Engineer: Which surface of the target does this antibody Fv cover? The target is a DUF304 domain-containing protein from Tsukamurella, or possibly one domain of it.

Target sequence: MSDLSWPAARIVGRTAIRGYLELGDSHLRFRPAGLAAKMQGAPFAVQLRHLAGAGVVETTGLLRRGKHRLCVTLGDASEQVFDVSRPDEVAAAIRERIPGGAA

Starting Fv: VH: EVQLQQSGAELVRPGALVKLSCKASGFSIKNYAMHWVKQRPEQGLELIGWILLRIRLKIYDPKFQDKASITADTSSNTAYLQLSSLTSEDTAVYYCARNEKRALAYWGQGTTLTVSS VL: DIKMTQSPSSMSASLGESVTITCKASRDIDNYVSWYQQKPWKSPKTLIYYASNLMDGVPSRFSGSGSGQDYSLTISSLESDDTATYYCLQQYDPYMTFGSGTKLELK

Co-folded model of the target and the binder:
């Protein structure tokens, strides 16, 4: 399988950290872009077998419908949230690679 | 104050179907993973499965794939466990639990199900 | 399917002693372990999350440790209130697996 990569912002609290979301054969990774983003933190890697699922969540926007963001749920039910283009397509790509199937 | 209030004890016959409930207060069940756990007398704890409505995720342990159906209703803030084709092996206490961070942090009081001829 | 091998299955100890309960996972679970206390006729109570973090309101005589496949719960300065069954739980994968339990009785 080919590795996939998308420009993304990882949402940590109220902070959005720009970088790249990378999907390989065994891991999902977030790599912050730029020196300031890396110094502010938030790289991560998780094995795909640790994932329970992926989907799209909506957040509240000020004058419009809220943003649609990618939500990745881990085996312990914790969540990782990202701004990406076409979050539904990214969620589907992630679900396809989770061992043993996913929702 | 987070609370999980489970439905009362059930006495049912083999082959029947039962639906147990777990009403949540102090939070919205849409936003937290809700788990069902089985405990037979003098036996340990077994996960049945869990639901996270926020992303329409349901997870079942393979042992329970054909036995259990987990649903939830946001309007009543209630999670449900349906068990079908009941046998004596289903006689147990059933708990609902809410995950928080990295643990099953909140537990209901349990519902005793007795399957008797 | 991650198997959690918990030992011992039961134990007796005296007030004031320290005891250690272990869980061995069938693979590296990266500290995704929690520990629970269950008294007769009651729901489980969470003691430890993420291998070593004490849940709020839990006495500091309870502690968790370990890494990789090997995890432990230690109860120091045992009190009569500690009579219970203890369980570990892995949450590394979504199918979560409990250990078989350790019944602790005080002499």
């Amino acid at each position: 399988m080919s590795d996939l990569s998308w420009p993304a912002a990882r949402i940590v609290g109220r902070t959005a950290i720009r970088g790249y979301l990378e999907l390989g054969d065994s891991h999902l990774r977030f790599r912050p872009a730029g020196l300031a983003a890396k110094m502010q933190g938030a790289p991560f890697a998780v094995q795909l077998r640790h994932l329970a699922g992926a989907g799209v969540v909506e957040t509240t926007g000020l004058l419009r419908r809220g943003k649609h963001r990618l939500c990745v749920t881990l085996g312990d039910a914790s969540e990782q949230v990202f701004d990406v283009s076409r979050p539904d397509e990214v969620a589907a790509a992630i679900r396809e690679r989770i061992p043993g199937g996913a929702a | 104050e987070v609370q999980l209030q489970q439905s009362g004890a059930e006495l049912v016959r083999p082959g029947a179907l039962v639906k147990l409930s777990c009403k949540a207060s102090g939070f919205s069940i849409k936003n937290y993973a809700m788990h069902w756990v089985k405990q037979r007398p003098e036996q340990g704890l077994e996960l049945i499965g869990w639901i996270l409505l926020r992303i329409r995720l349901k997870i079942y342990d393979p042992k329970f794939q054909d036995k259990a159906s987990i649903t939830a209703d946001t309007s009543s803030n209630t999670a449900y466990l349906q068990l079908s084709s009941l046998t004596s092996e289903d006689t147990a206490v059933y708990y609902c639990a809410r995950n928080e961070k990295r643990a099953l942090a909140y537990w209901g009081q349990g519902t005793t199900l007795t399957v008797s001829s | 399917d991650i198997k959690m091998t918990q030992s011992p299955s039961s134990m007796s100890a005296s007030l004031g002693e320290s005891v250690t309960i272990t869980c061995k996972a069938s693979r590296d679970i990266d500290n995704y372990v929690s520990w629970y206390q269950q008294k007769p006729w009651k729901s489980p109570k969470t003691l430890i999350y993420y291998a070593s973090n004490l849940m709020d309101g839990v006495p500091s005589r309870f502690s968790g440790s370990g890494s990789g496949q090997d995890y432990s719960l230690t109860i120091s300065s045992l009190e009569s209130d500690d009579t219970a069954t203890y369980y570990c739980l892995q949450q590394y994968d979504p199918y979560m697996t409990f250990g078989s339990g350790t019944k602790l009785e005080l002499k």

Analyst: It covers several strands, an adjoining loop and a short helical stretch. With each chain numbered sequentially, VH CDR-H2 lies across the target's Ala52, Ala54, Gly55, Val57, Cys71 and Thr73, and reaches Glu79. Both CDR3 loops meet the target around Asp76, while VL also covers its Gln47, Arg49 and His50. All structures and binding outcomes here are computed predictions rather than laboratory measurements.

Engineer: What does VH R54W/I55T do?

Analyst: It is predicted to diminish binding greatly. In the starting design, VH Arg54 rests against target Val57 and forms a salt bridge with Glu79, while VH Ile55 covers target Ala54, Gly55 and Cys71. The variant cannot be placed reliably, so losing the charge and some nonpolar packing is only a plausible explanation.

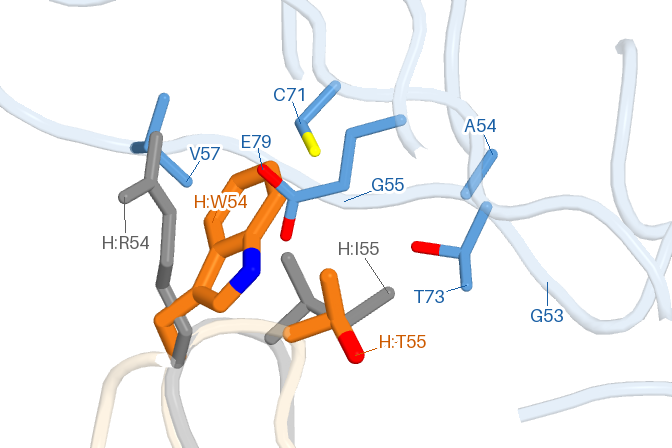
VH R54W/I55T is overlaid on the earlier pose, with old side chains gray, new ones orange, and target residues including Val57, Cys71 and Glu79 blue. Throughout, dashed lines are the polar contacts of just the one model drawn; the text follows the consensus of the predictions, so the two can differ.

Engineer: How about VH K30T/L52K?

Analyst: This variant ranks better and becomes the current lead. VH Leu52 simply touches target Thr73, whereas lysine hydrogen bonds to the target's Ala77 backbone and forms a salt bridge with Glu79. VH position 30 makes no consistent contact either way, so the lysine is the likelier contributor, though the mutations are not separated.

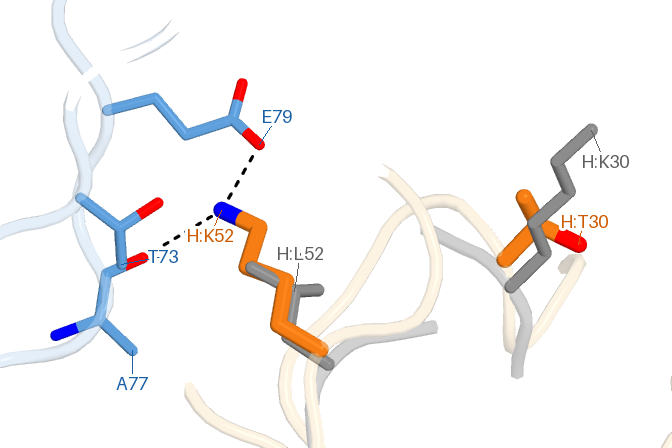
VH K30T/L52K is shown with target Thr73, Ala77 and Glu79.

Engineer: And VH I55D with VL Y92H?

Analyst: That pair is predicted to bind far worse, and its pose is uncertain. It replaces the isoleucine over target Ala54, Gly55 and Cys71, and the tyrosine that packs against and hydrogen bonds to target His50. Burying aspartate on a largely nonpolar patch is probably costly, but the histidine may contribute too.

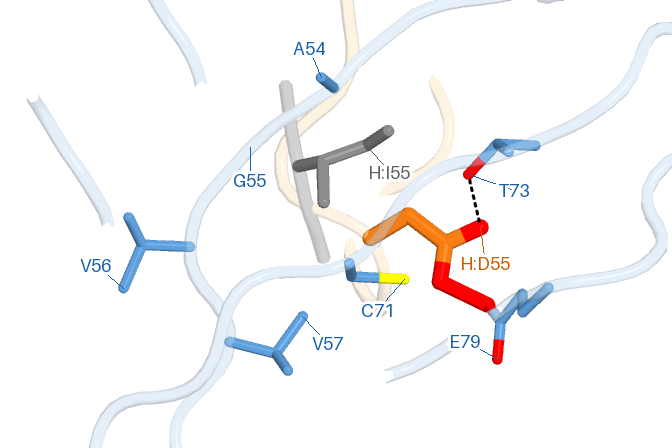
VH I55D appears with target Ala54, Gly55 and Cys71.

Engineer: What happens with VL D93G/M96R?

Analyst: It is computed to be unfavorable. In CDR-L3, position 93 only grazes the target before and after. VL Arg96 gains a hydrogen bond to the backbone of target Gly75, which methionine merely brushes, but VL Pro94 loses its packing there. The bulky arginine or flexible glycine may unsettle the loop.

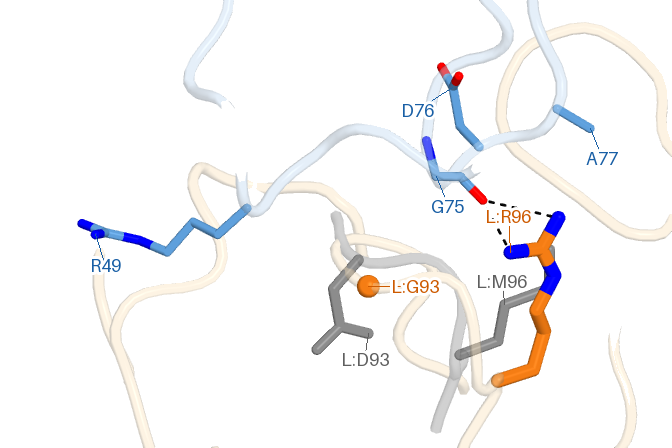
VL D93G/M96R is drawn with target Arg49, Gly75 and Asp76.

Engineer: What about VH N31D with VL M96Q?

Analyst: This is expected to enhance affinity, and both mutations join the current lead. VL Gln96 hydrogen bonds to the target's Gly75 backbone without costing the VL Pro94 contact, so a neutral donor may suit this spot. VH position 31 goes from a faint contact with target Glu79 to no persistent one, and its share is unknown.

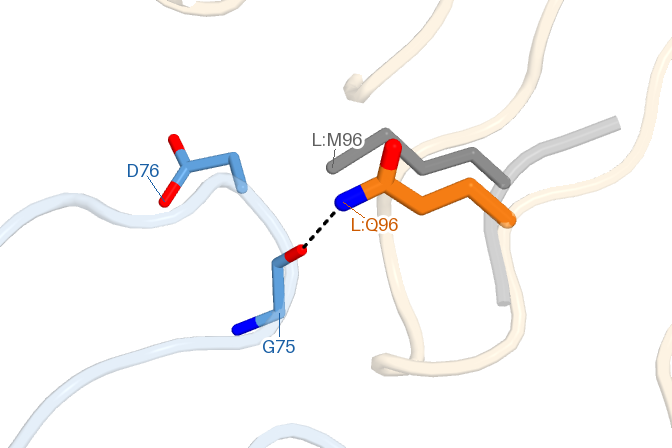
VL M96Q is shown beside target Gly75 and Asp76.

Engineer: How does VH I59M with VL Q91N fare?

Analyst: It ranks far worse, which the direct contacts do not explain. VH Met59 still touches target Ala52, and VL Asn91 keeps the packing and backbone hydrogen bond with target Asp76. Elsewhere, VH Arg54, VH Leu57 and VL Tyr92 lose packing against target Glu79, Ala103 and Arg49 respectively, perhaps reflecting a subtly altered fit.

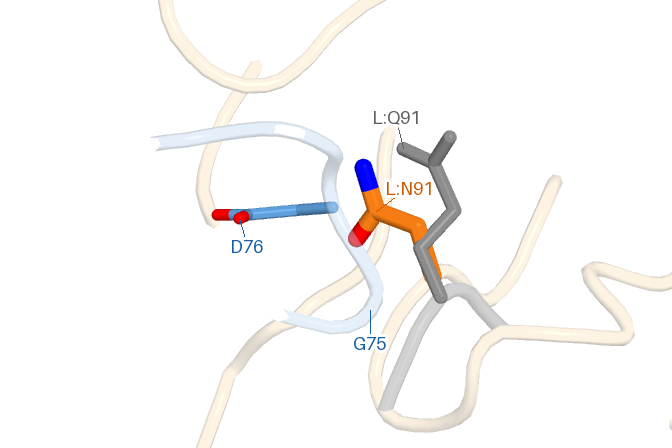
VL Q91N appears with target Gly75 and Asp76.

Engineer: And VH R54K with VL Y92F?

Analyst: Predicted binding is essentially unchanged, so the current lead stays. VH Lys54 keeps the target Val57 contact and Glu79 salt bridge, although neither it nor VH Lys52 now packs against Glu79. VL Phe92 loses the hydrogen bond to target Gln47 but retains the Arg49 and His50 contacts. The charge and the ring seem to preserve what matters.

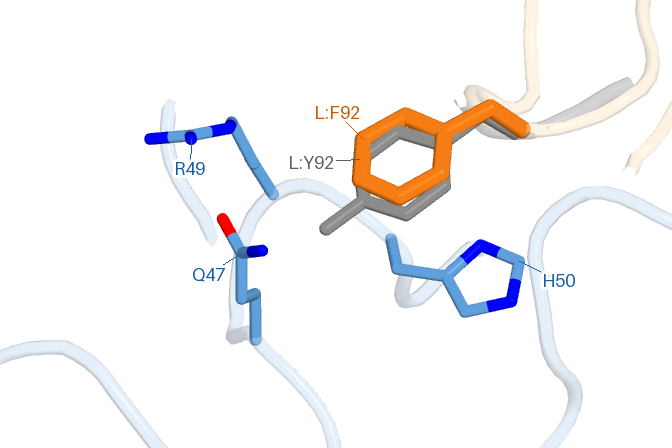
VL Y92F is drawn with target Gln47, Arg49 and His50.

Engineer: What comes of VH N99H with VL Q96M?

Analyst: The variant is predicted to bind worse. In CDR-H3, histidine still touches target Ala77 but lacks asparagine's hydrogen bond to the Asp76 backbone. Restoring VL methionine removes the bond to target Gly75, and VL Tyr32 loses its bond to target His50. Together, these suggest that hydrogen bonds to the target loop's backbone help anchor the Fv.

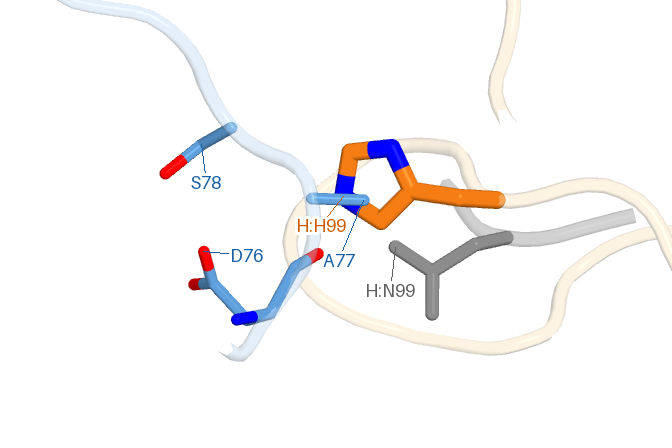
VH N99H is shown with target Asp76, Ala77 and Ser78.

Engineer: What does VH I55K/N99R give?

Analyst: It is expected to reduce affinity sharply. VH Lys55 gains a salt bridge to target Glu79, and VH Arg99 gains one to Asp76. However, the lysine gives up isoleucine's packing on target Ala54 and Gly55, the pose shifts, and VH Lys52 and Arg54 lose packing on the strands. The new charge pairs apparently cannot make up for the disturbed fit.

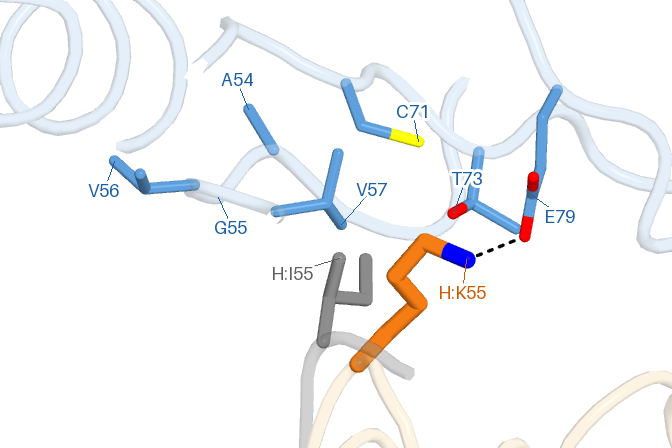
VH I55K appears with target Ala54, Gly55, Val57, Cys71 and Glu79.

Engineer: How about VH R54F/R102F?

Analyst: That is computed to be strongly unfavorable. VH Phe54 still lies against target Val57 and Glu79 but cannot form a salt bridge. VH Phe102 hardly reaches target Asp76, with which arginine pairs. Removing polar partners from both acidic residues probably hurts.

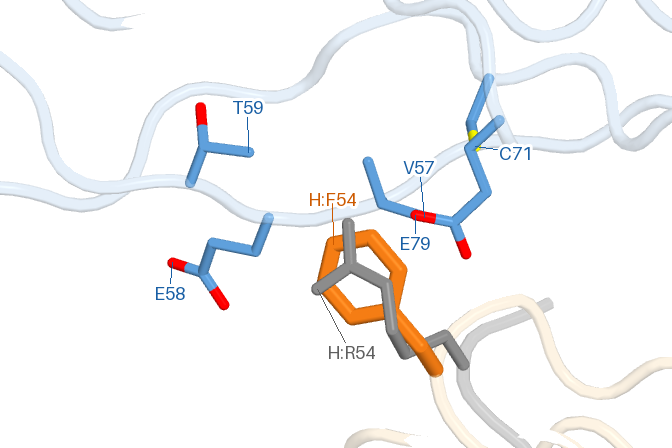
VH R54F is drawn with target Val57, Cys71 and Glu79.

Engineer: And VH N99R/E100S?

Analyst: It ranks about level with the current lead and is not kept. VH Arg99 preserves the bond to the target's Asp76 backbone and the Ala77 contact, and also reaches Ser78. VH position 100 has no stable contact either way. Since arginine is tolerated here, I55K looks the likelier problem in VH I55K/N99R.

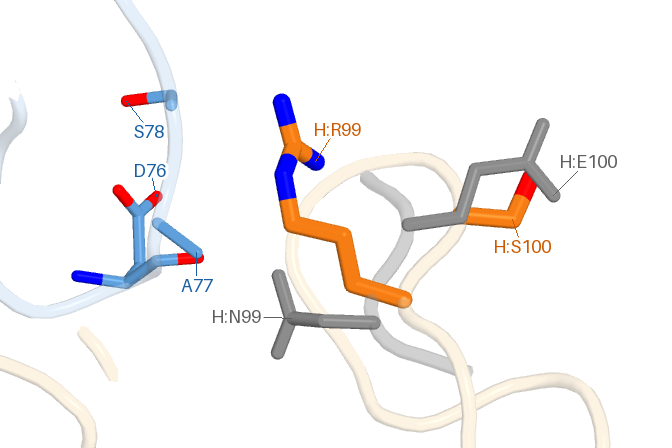
VH N99R/E100S is shown with target Asp76, Ala77 and Ser78.

Engineer: What happens with VH R102S and VL Q91L?

Analyst: The pair is predicted to boost binding and is carried into the current lead. VH Ser102 exchanges arginine's salt bridge with target Asp76 for a hydrogen bond and close packing. VL Leu91, like glutamine, packs against that aspartate and bonds to it backbone to backbone. A compact donor may fit better, or leucine may firm up the site.

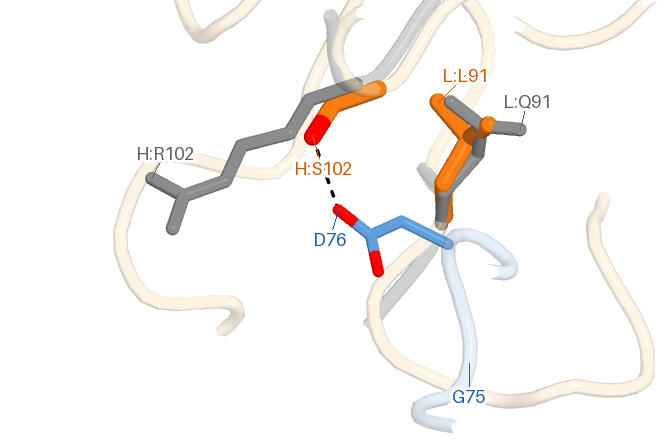
VH R102S and VL Q91L appear with target Gly75 and Asp76.

Engineer: What about VH K52L/S102H?

Analyst: This variant ranks worse. VH Leu52 keeps the target Thr73 contact but loses the Ala77 hydrogen bond and Glu79 salt bridge. VH His102 engages target Asp76 much as serine does. That points toward the missing lysine, consistent with the gain from VH K30T/L52K.

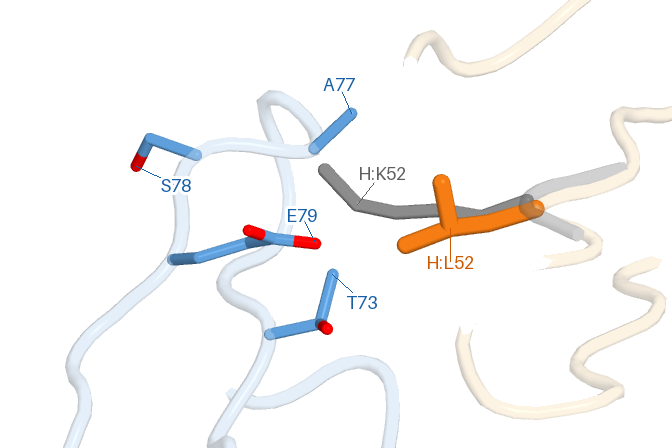
VH K52L is drawn with target Thr73, Ala77 and Glu79.

Engineer: How does VL Y32P/L91I do?

Analyst: It is predicted to diminish binding. In CDR-L1, Tyr32 hydrogen bonds to target His50 and lies against both His50 and Asp76, while proline makes no lasting contact. VL Ile91 retains leucine's contacts, but VL Tyr92 loses its packing on target Arg49. Removing the tyrosine is the simplest explanation.

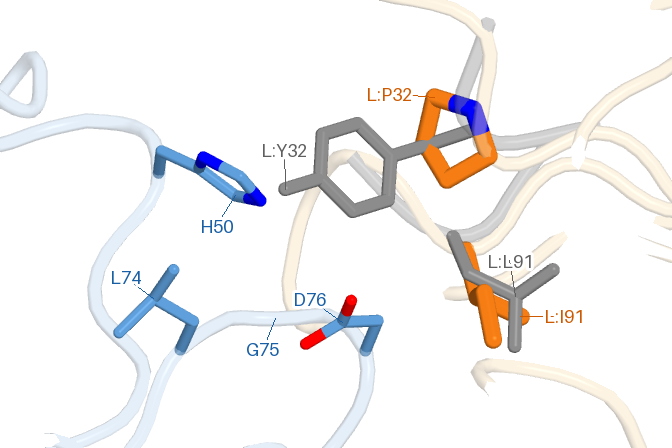
VL Y32P/L91I is shown with target His50, Gly75 and Asp76.

Engineer: And VH S102D with VL Y32H?

Analyst: Together they are expected to reduce affinity. VH Asp102 replaces serine's hydrogen bond with a negative charge beside target Asp76, which probably repels it. VL His32 keeps the contacts with target His50 but no longer reaches Asp76, and VH Lys52 loses its packing on target Thr73. Either mutation could contribute.

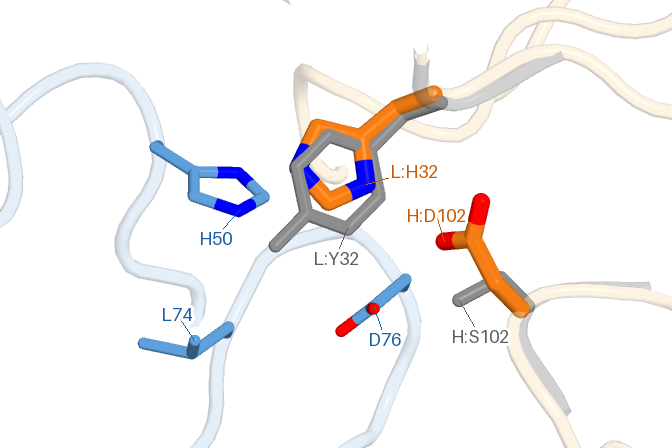
VH S102D and VL Y32H appear with target His50, Leu74 and Asp76.

Engineer: Which design is best overall?

Analyst: The one carrying VH K30T/N31D/L52K/R102S and VL Q91L/M96Q. It ranks far better than the start, and its interface is predicted with confidence.

Final Fv: VH: EVQLQQSGAELVRPGALVKLSCKASGFSITDYAMHWVKQRPEQGLELIGWIKLRIRLKIYDPKFQDKASITADTSSNTAYLQLSSLTSEDTAVYYCARNEKSALAYWGQGTTLTVSS VL: DIKMTQSPSSMSASLGESVTITCKASRDIDNYVSWYQQKPWKSPKTLIYYASNLMDGVPSRFSGSGSGQDYSLTISSLESDDTATYYCLQLYDPYQTFGSGTKLELK

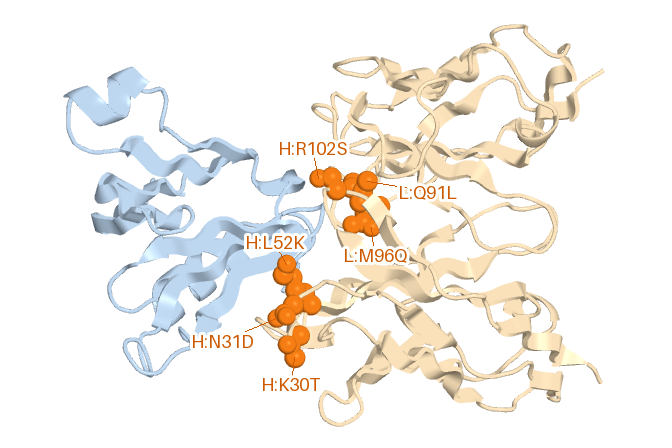
The whole final complex shows the target in pale blue, the binder in pale orange, and side chains that differ from the start as orange spheres.

Engineer: So what does this target want from a binder?

Analyst: Because the mutations come in pairs, preferences at single positions are inferences. On the strands, the predictions favor nonpolar isoleucine at VH 55 over target Ala54, Gly55 and Cys71, with positive side chains at VH 52 and 54 pairing with target Glu79. VH Trp50 and Leu57 add packing, though no variant tests them.

Around the target loop, they favor hydrogen bond donors: asparagine or arginine at VH 99 for the Asp76 backbone, glutamine at VL 96 for the Gly75 backbone, and serine at VH 102 for Asp76, alongside leucine at VL 91. Near target His50, they favor aromatic rings, with tyrosine at VL 32 and tyrosine or phenylalanine at VL 92.

The predictions disfavor variants that put polar or charged residues at VH 55, aromatics at VH 54, an acid at VH 102 or proline at VL 32. They also favor keeping the existing packing over adding salt bridges or hydrogen bonds that displace it.